# A nanobody against a Planctomycetota iron-sulfur protein

The surface this nanobody covers is a patchwork of loops, short helical segments and strands on an iron-sulfur protein from Planctomycetota. All structures and outcomes here are computed rather than measured, so real binding may differ.

Target sequence: MLKKKFIKSKCVTCKQCMIECAVRHSSSRNLYDAFTENPKSQYRLQVSIRKDHPYMTVCQNCAKPKCMASCEYGAITKYEDGNVVIDTAKCVGCWECVSACPFGAITKNTELKYAFNCDDCKGFDTMACVEACKTGALVYV

Starting nanobody: QLQLVESGGGLVQAGGSMRLSCAASRNIENYAVGWHRQAPGKQRELVAKIAHKGTYYADSVKGRFTISRDNTKNTVYLQMNSLKVEDTAVYYCAALLNIPRGTYWGQGTQVTVSS

The predicted pose of the binder on its target:
Amino acid sequence: MLKKKFIKSKCVTCKQCMIECAVRHSSSRNLYDAFTENPKSQYRLQVSIRKDHPYMTVCQNCAKPKCMASCEYGAITKYEDGNVVIDTAKCVGCWECVSACPFGAITKNTELKYAFNCDDCKGFDTMACVEACKTGALVYV
Amino acid sequence: QLQLVESGGGLVQAGGSMRLSCAASRNIENYAVGWHRQAPGKQRELVAKIAHKGTYYADSVKGRFTISRDNTKNTVYLQMNSLKVEDTAVYYCAALLNIPRGTYWGQGTQVTVSS
């Protein structure tokens, strides 16, 4: 399975990957409206600074997902393509998966009471975060 | 493209009951559907949600409100019992789509609880 790889020595913390992720996953698909629409679009990955170094938090598509094991509603599935998928139609917003993820990579939508993770931009030809990264810090290999 | 229409709101005395309906323009069996409310001067809050295998209720309505779905009528209901004055609000239904990603809102129905 190909994966997103973060090369921290190349990251300049511009956060364009986060912005374009939110735009890609918004209803409007444009920057102008993505953060004012209802519900506001949310990032599915995060770049932060720890001890003066960039750090990326994103779903790792674990081989034995602790989030899936924690879900009492069968909303989380590990597919044969390797992706871990949260089905919002089955999710009740109990947040057990948020607590269970050792990476903190599951995001809450508290207004609509569902959890979500990075979907590898399923349905698109490219990943918004990889396309946004101009330094080569974020690649898909 | 999905249209949602709420109905069943109105005036009710405290302690009374009321049932709200959310009619969808097409089959919503595989969607999550929630009821939200917004009182004057307050933020909109989720009151109840029905997913494929489970439900959610806000603490303020647990034991008094029941959400249910009739897939043959493409309709989601909110049964509200033991109504209190603080339940007064505009009630909106919302449906979540996975693909394409989106949230669809109804226009709202007023519920007024008088003492």

Residues are numbered sequentially along each chain, not by an antibody scheme. Each mutant is built from and compared with the template, the best design so far. All mutations are in the binder.

## CDR1, CDR2 and the surface around target Ala89

What happens with A32S and H52R together? Ala32 in CDR1 rests on target Ala89, while His52 in CDR2 shares a backbone hydrogen bond with Ala89 and lies against target Lys90.

Prediction: The mutant scores far below the template. It cannot be placed reliably on the target, and neither mutation can be blamed alone.

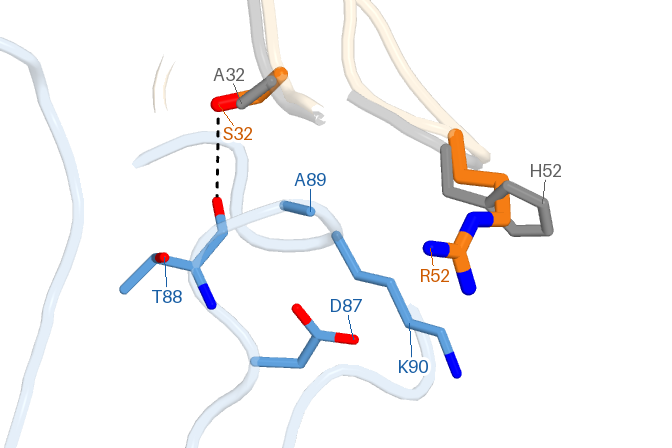
A32S and H52R near target Ala89 and Lys90, with old side chains gray, new ones orange and target residues blue. Each close-up shows one of several predicted models, with close polar atoms joined by dashes; the text follows the consensus of the predictions, so the two can differ.

How do Y31I and L96I fare? Tyr31 in CDR1 grazes target Ala89, and Leu96 in CDR3 sits against target Leu112 and Tyr114.

Prediction: The pair scores below the template. Its binding geometry is uncertain, so contacts cannot explain why.

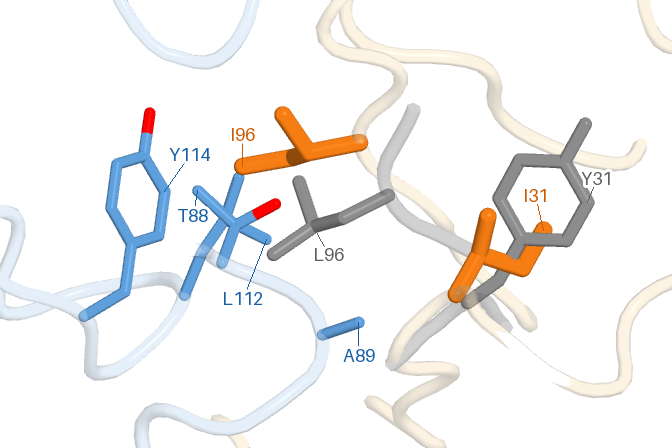
Y31I and L96I with target Ala89, Leu112 and Tyr114.

Lys53 in CDR2 only brushes target Tyr73. What does K53G do?

Prediction: It scores far below the template, with no dependable placement. Glycine's flexibility may unsettle the loop that positions neighbouring His52.

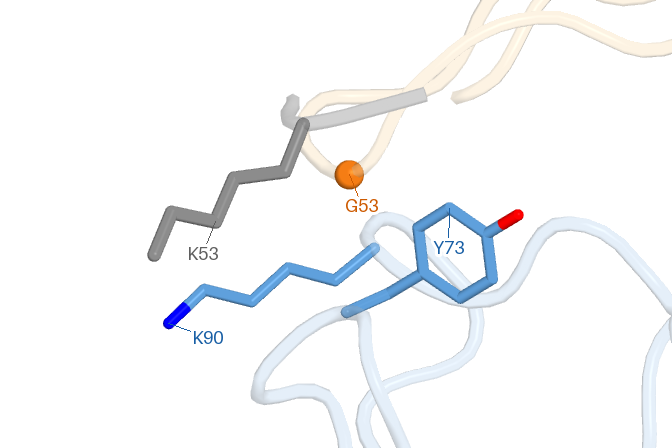
K53G beside target Tyr73 and Lys90.

Thr55 in CDR2 lies just within reach of target Val92. What about T55M?

Prediction: This mutant scores above the template and replaces it. Met55 also makes only slight contact with Val92, so the contacts leave the gain unexplained.

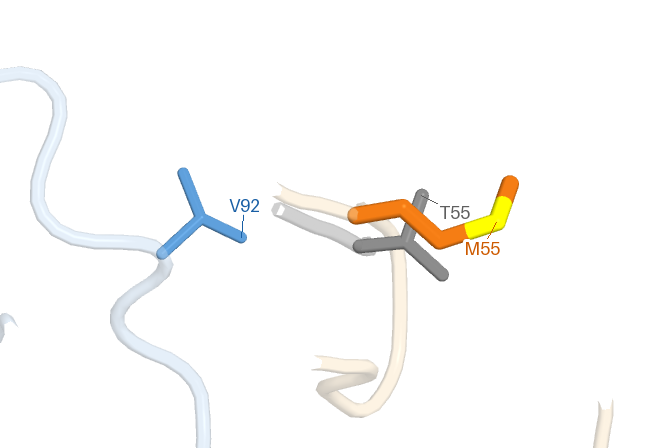
T55M beside target Val92.

## The CDR3 and CDR2 contact patches

Arg101 in CDR3 sits near target Arg44, another positive charge. What follows from R101Y?

Prediction: Scoring above the template, it is carried forward with T55M. Tyr101 lies against target His25 and Ser26, hydrogen bonds to Tyr114, and reaches Arg29 through its backbone. Binder Asn98 also gains hydrogen bonds to target Arg44 and the Ile86 backbone. Relief of charge repulsion and added ring packing probably both help.

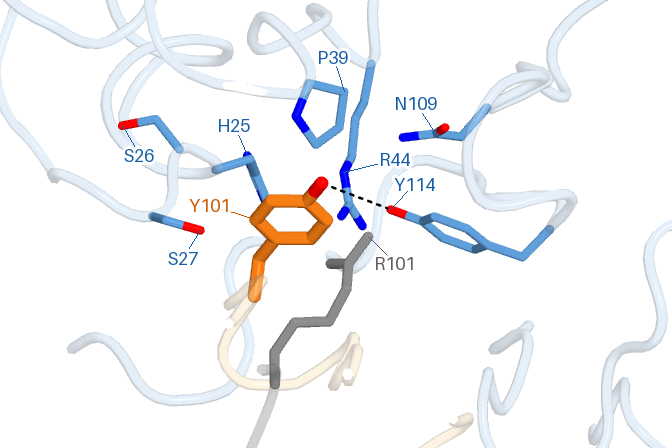
R101Y among target His25, Ser26, Arg44 and Tyr114.

What if H52R is paired with T103L? His52 contacts target Ala89 and Lys90, while Thr103 in CDR3 hydrogen bonds to target Ser27 and touches Pro39.

Prediction: The mutant scores about level with the template, which stays. Arg52 keeps the backbone bond and forms a salt bridge with target Asp87, but sits near positive Lys90. Leu103 trades a side-chain hydrogen bond for contact with target Leu112. Gains and losses may cancel.

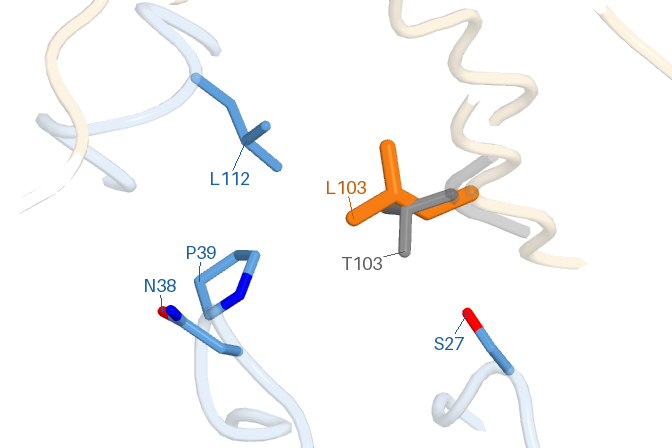
T103L with target Ser27, Pro39 and Leu112.

Lys49 in CDR2 hydrogen bonds to the backbone of target Cys91, Leu112 and Lys113, and binder Leu96 meets target Thr88, Leu112 and Tyr114. How does K49E with L96I compare?

Prediction: It scores far below the template and has no reliable placement. Glutamate cannot donate hydrogen bonds to backbone carbonyls as lysine can, a plausible cost, although L96I may contribute.

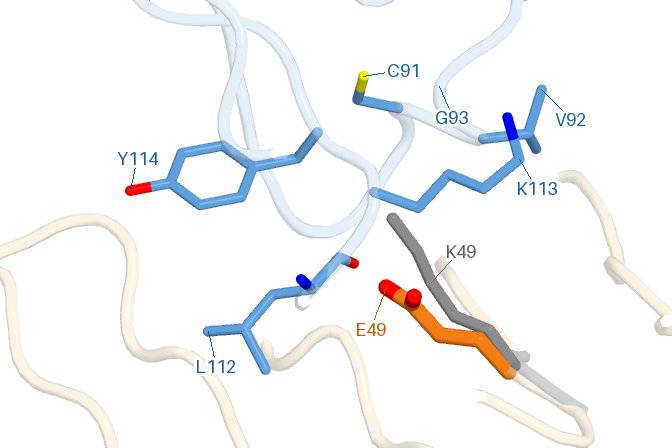
K49E laid onto the template's pose, near target Cys91, Leu112 and Lys113.

Gly54 in CDR2 skims target Tyr73 and Val92. What does G54L bring?

Prediction: The mutant scores below the template. Leu54 packs against both residues, but binder Lys53 leaves Tyr73, and binder Arg44 loses a salt bridge to target Glu111. The turn may need glycine's backbone freedom.

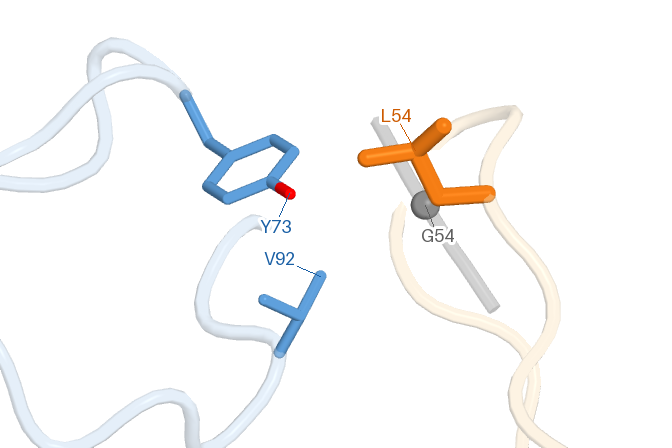
G54L with target Tyr73 and Val92.

And P100W, at a CDR3 proline that lightly touches target Arg29?

Prediction: This one scores far below the template. Trp100 reaches target His25, Lys122 and Phe124, but binder Asn98 loses its hydrogen bonds to target Arg44 and Ile86. The bulk, or the loss of proline's rigidity, probably distorts the loop.

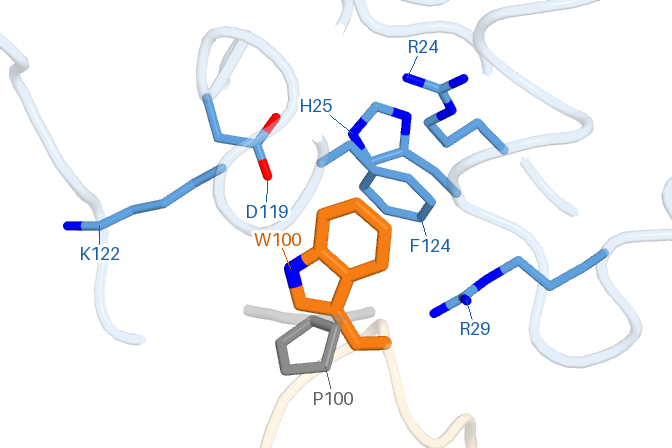
P100W among target His25, Arg29, Lys122 and Phe124.

What do L97Q and T103L do together? Leu97 in CDR3 grazes target Thr88, while Thr103 bonds to target Ser27 and touches Pro39.

Prediction: The pair scores above the template, and both mutations are kept. Gln97 remains marginal to the interface. Leu103 retains the backbone bond to Ser27 and spans target Pro39 and Leu112, a nonpolar patch that plausibly suits it. This mutant does not separate the two effects.

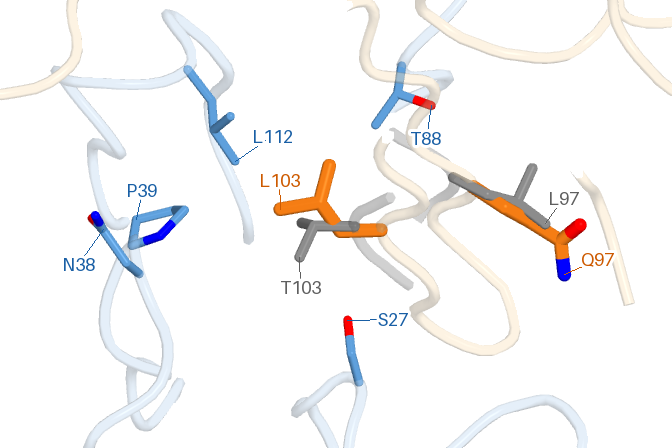
L97Q and T103L with target Ser27, Pro39, Thr88 and Leu112.

Ala51 in CDR2 rests against target Lys90. How does A51G fare?

Prediction: It scores below the template. Gly51 scarcely reaches target Ala89 and Lys90, suggesting that alanine's methyl group supplies useful packing or steadies the loop.

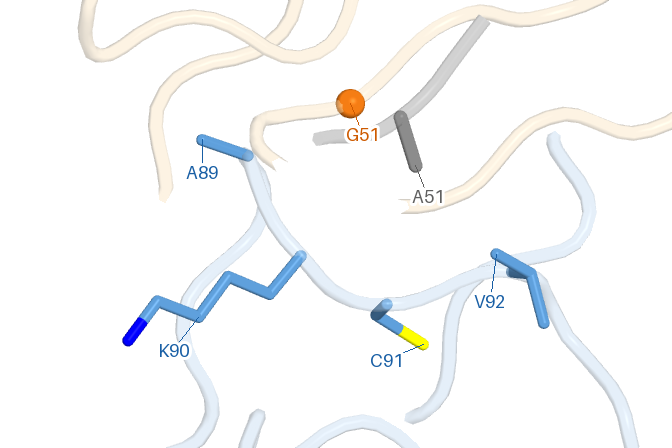
A51G near target Ala89 and Lys90.

## CDR3 and neighbouring CDR1

Binder Leu103 touches target Pro39 and Leu112, and its backbone bonds to Ser27. What changes with L103I?

Prediction: The mutant scores about the same as the template and is not adopted. Ile103 keeps only the Leu112 contact, while binder Leu96 also gains one there. Either hydrophobic isomer seems to serve.

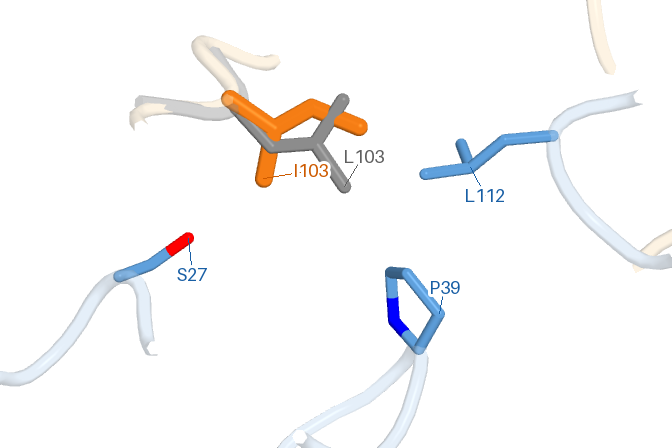
L103I with target Ser27, Pro39 and Leu112.

What about L96I with L103R? Leu96 contacts target Thr88, Tyr114 and Phe116, and Leu103 contacts target Ser27, Pro39 and Leu112.

Prediction: Together they score far below the template. Ile96 meets Leu112 and Tyr114 but loses Thr88 and Phe116, while Arg103 keeps only Pro39. Altered branching at 96, a charge on a nonpolar patch, or both could be responsible.

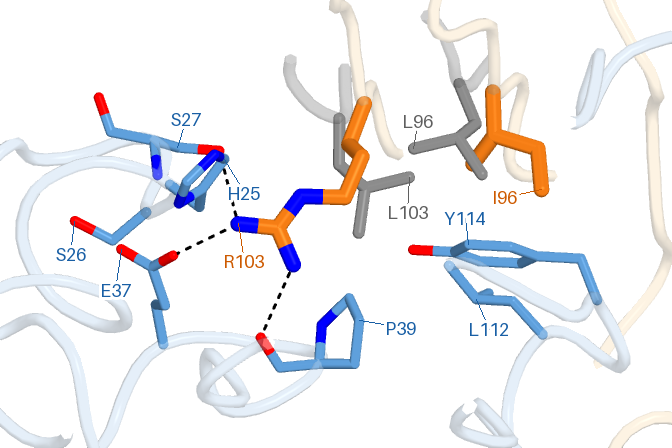
L96I and L103R with target Ser27, Pro39, Leu112 and Tyr114.

Binder Asn98 hydrogen bonds to target Arg44 and the Ile86 backbone, and touches Thr88 and Phe116. What does N98W do?

Prediction: It scores far below the template. Trp98 presses against target Arg44, Val85, Thr88 and Phe116 but makes neither hydrogen bond. Extra surface apparently cannot replace a compact polar fit.

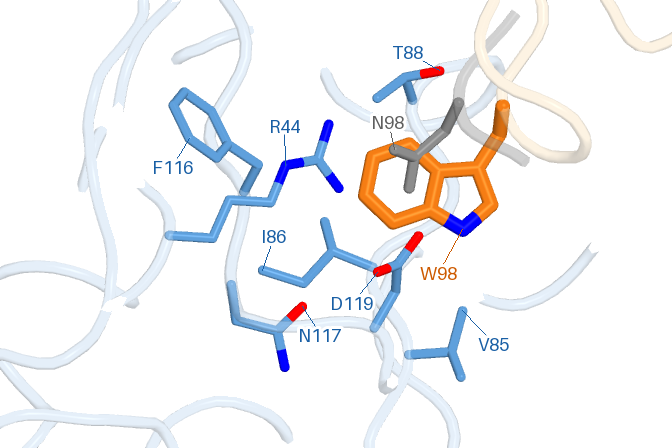
N98W among target Arg44, Val85, Ile86 and Phe116.

How does L103S compare, given leucine's contacts with target Ser27, Pro39 and Leu112?

Prediction: The serine mutant scores below the template. Ser103 adds a side-chain hydrogen bond to Ser27 but gives up Pro39 and Leu112. Alongside the isoleucine result, this suggests that nonpolar packing matters more here.

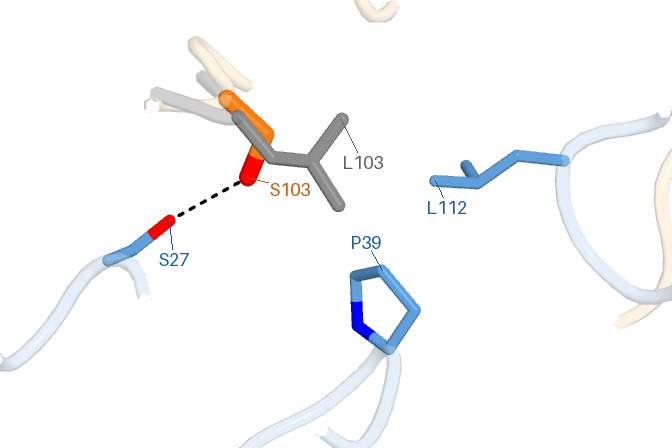
L103S with target Ser27, Pro39 and Leu112.

Binder Ala32 and Leu96 both lie against target Thr88 and Tyr114, and Leu96 also touches Phe116. What comes of A32H with L96F?

Prediction: The combination scores far below the template. Both new residues reach target Leu112, but position 96 loses its backbone bond to Thr88, and binder Asn98 its bond to target Ile86. Two added rings may crowd this shared site.

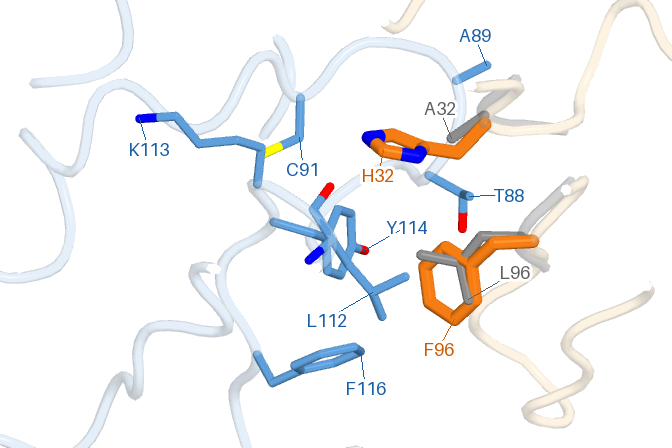
A32H and L96F with target Thr88, Leu112, Tyr114 and Phe116.

Asn30 in CDR1 just brushes target Ala89. What is the effect of N30I?

Prediction: It scores roughly even with the template, which is retained. Ile30 only skims target Thr88 and Ala89, as might be expected at the rim.

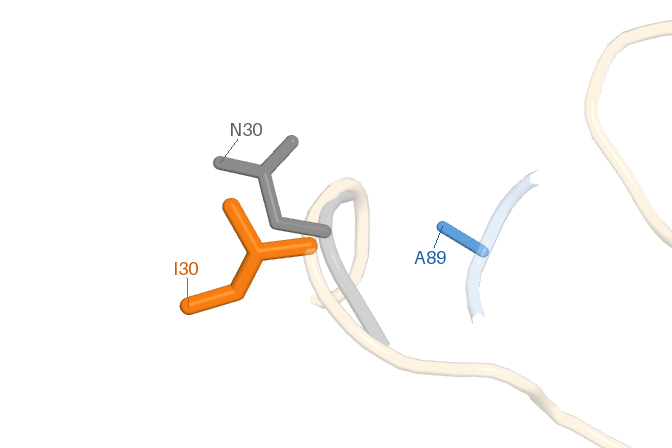
N30I beside target Ala89.

## The whole interface

The best design carries T55M, L97Q, R101Y and T103L. It scores far above the start, and its interface is predicted with moderate confidence.

Final sequence: QLQLVESGGGLVQAGGSMRLSCAASRNIENYAVGWHRQAPGKQRELVAKIAHKGMYYADSVKGRFTISRDNTKNTVYLQMNSLKVEDTAVYYCAALQNIPYGLYWGQGTQVTVSS

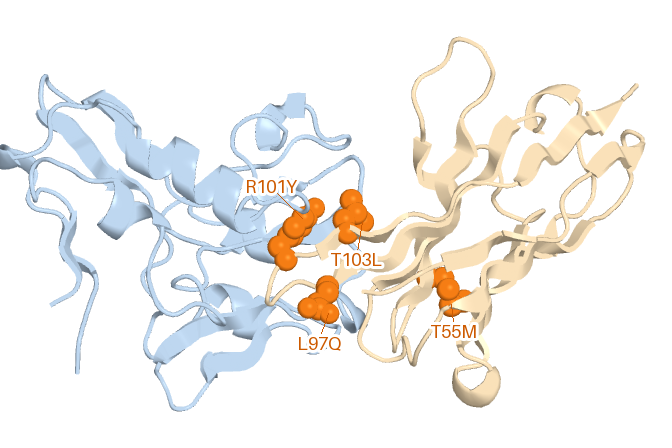
The final complex, with the target pale blue, the binder pale orange and side chains that differ from the start as orange spheres.

In CDR2, the predictions favor keeping Lys49 and His52, which hydrogen bond to the target backbone, with small Ala51 against target Lys90. They also favor Lys53, Gly54 and Met55, despite their light contacts.

In CDR3, they favor compact, polar Asn98 beside target Arg44 and Ile86, proline at 100, an uncharged aromatic at 101 against target His25, and leucine or isoleucine at 103 against target Leu112. Binder Ala32 and Leu96 appear worth keeping, although neither is changed alone.

The changes to avoid, by these predictions, are tryptophan at 98 or 100, glycine at 51 or 53, leucine at 54, a small polar residue at 103, positive charge near target Arg44 and, less certainly, negative charge at 49.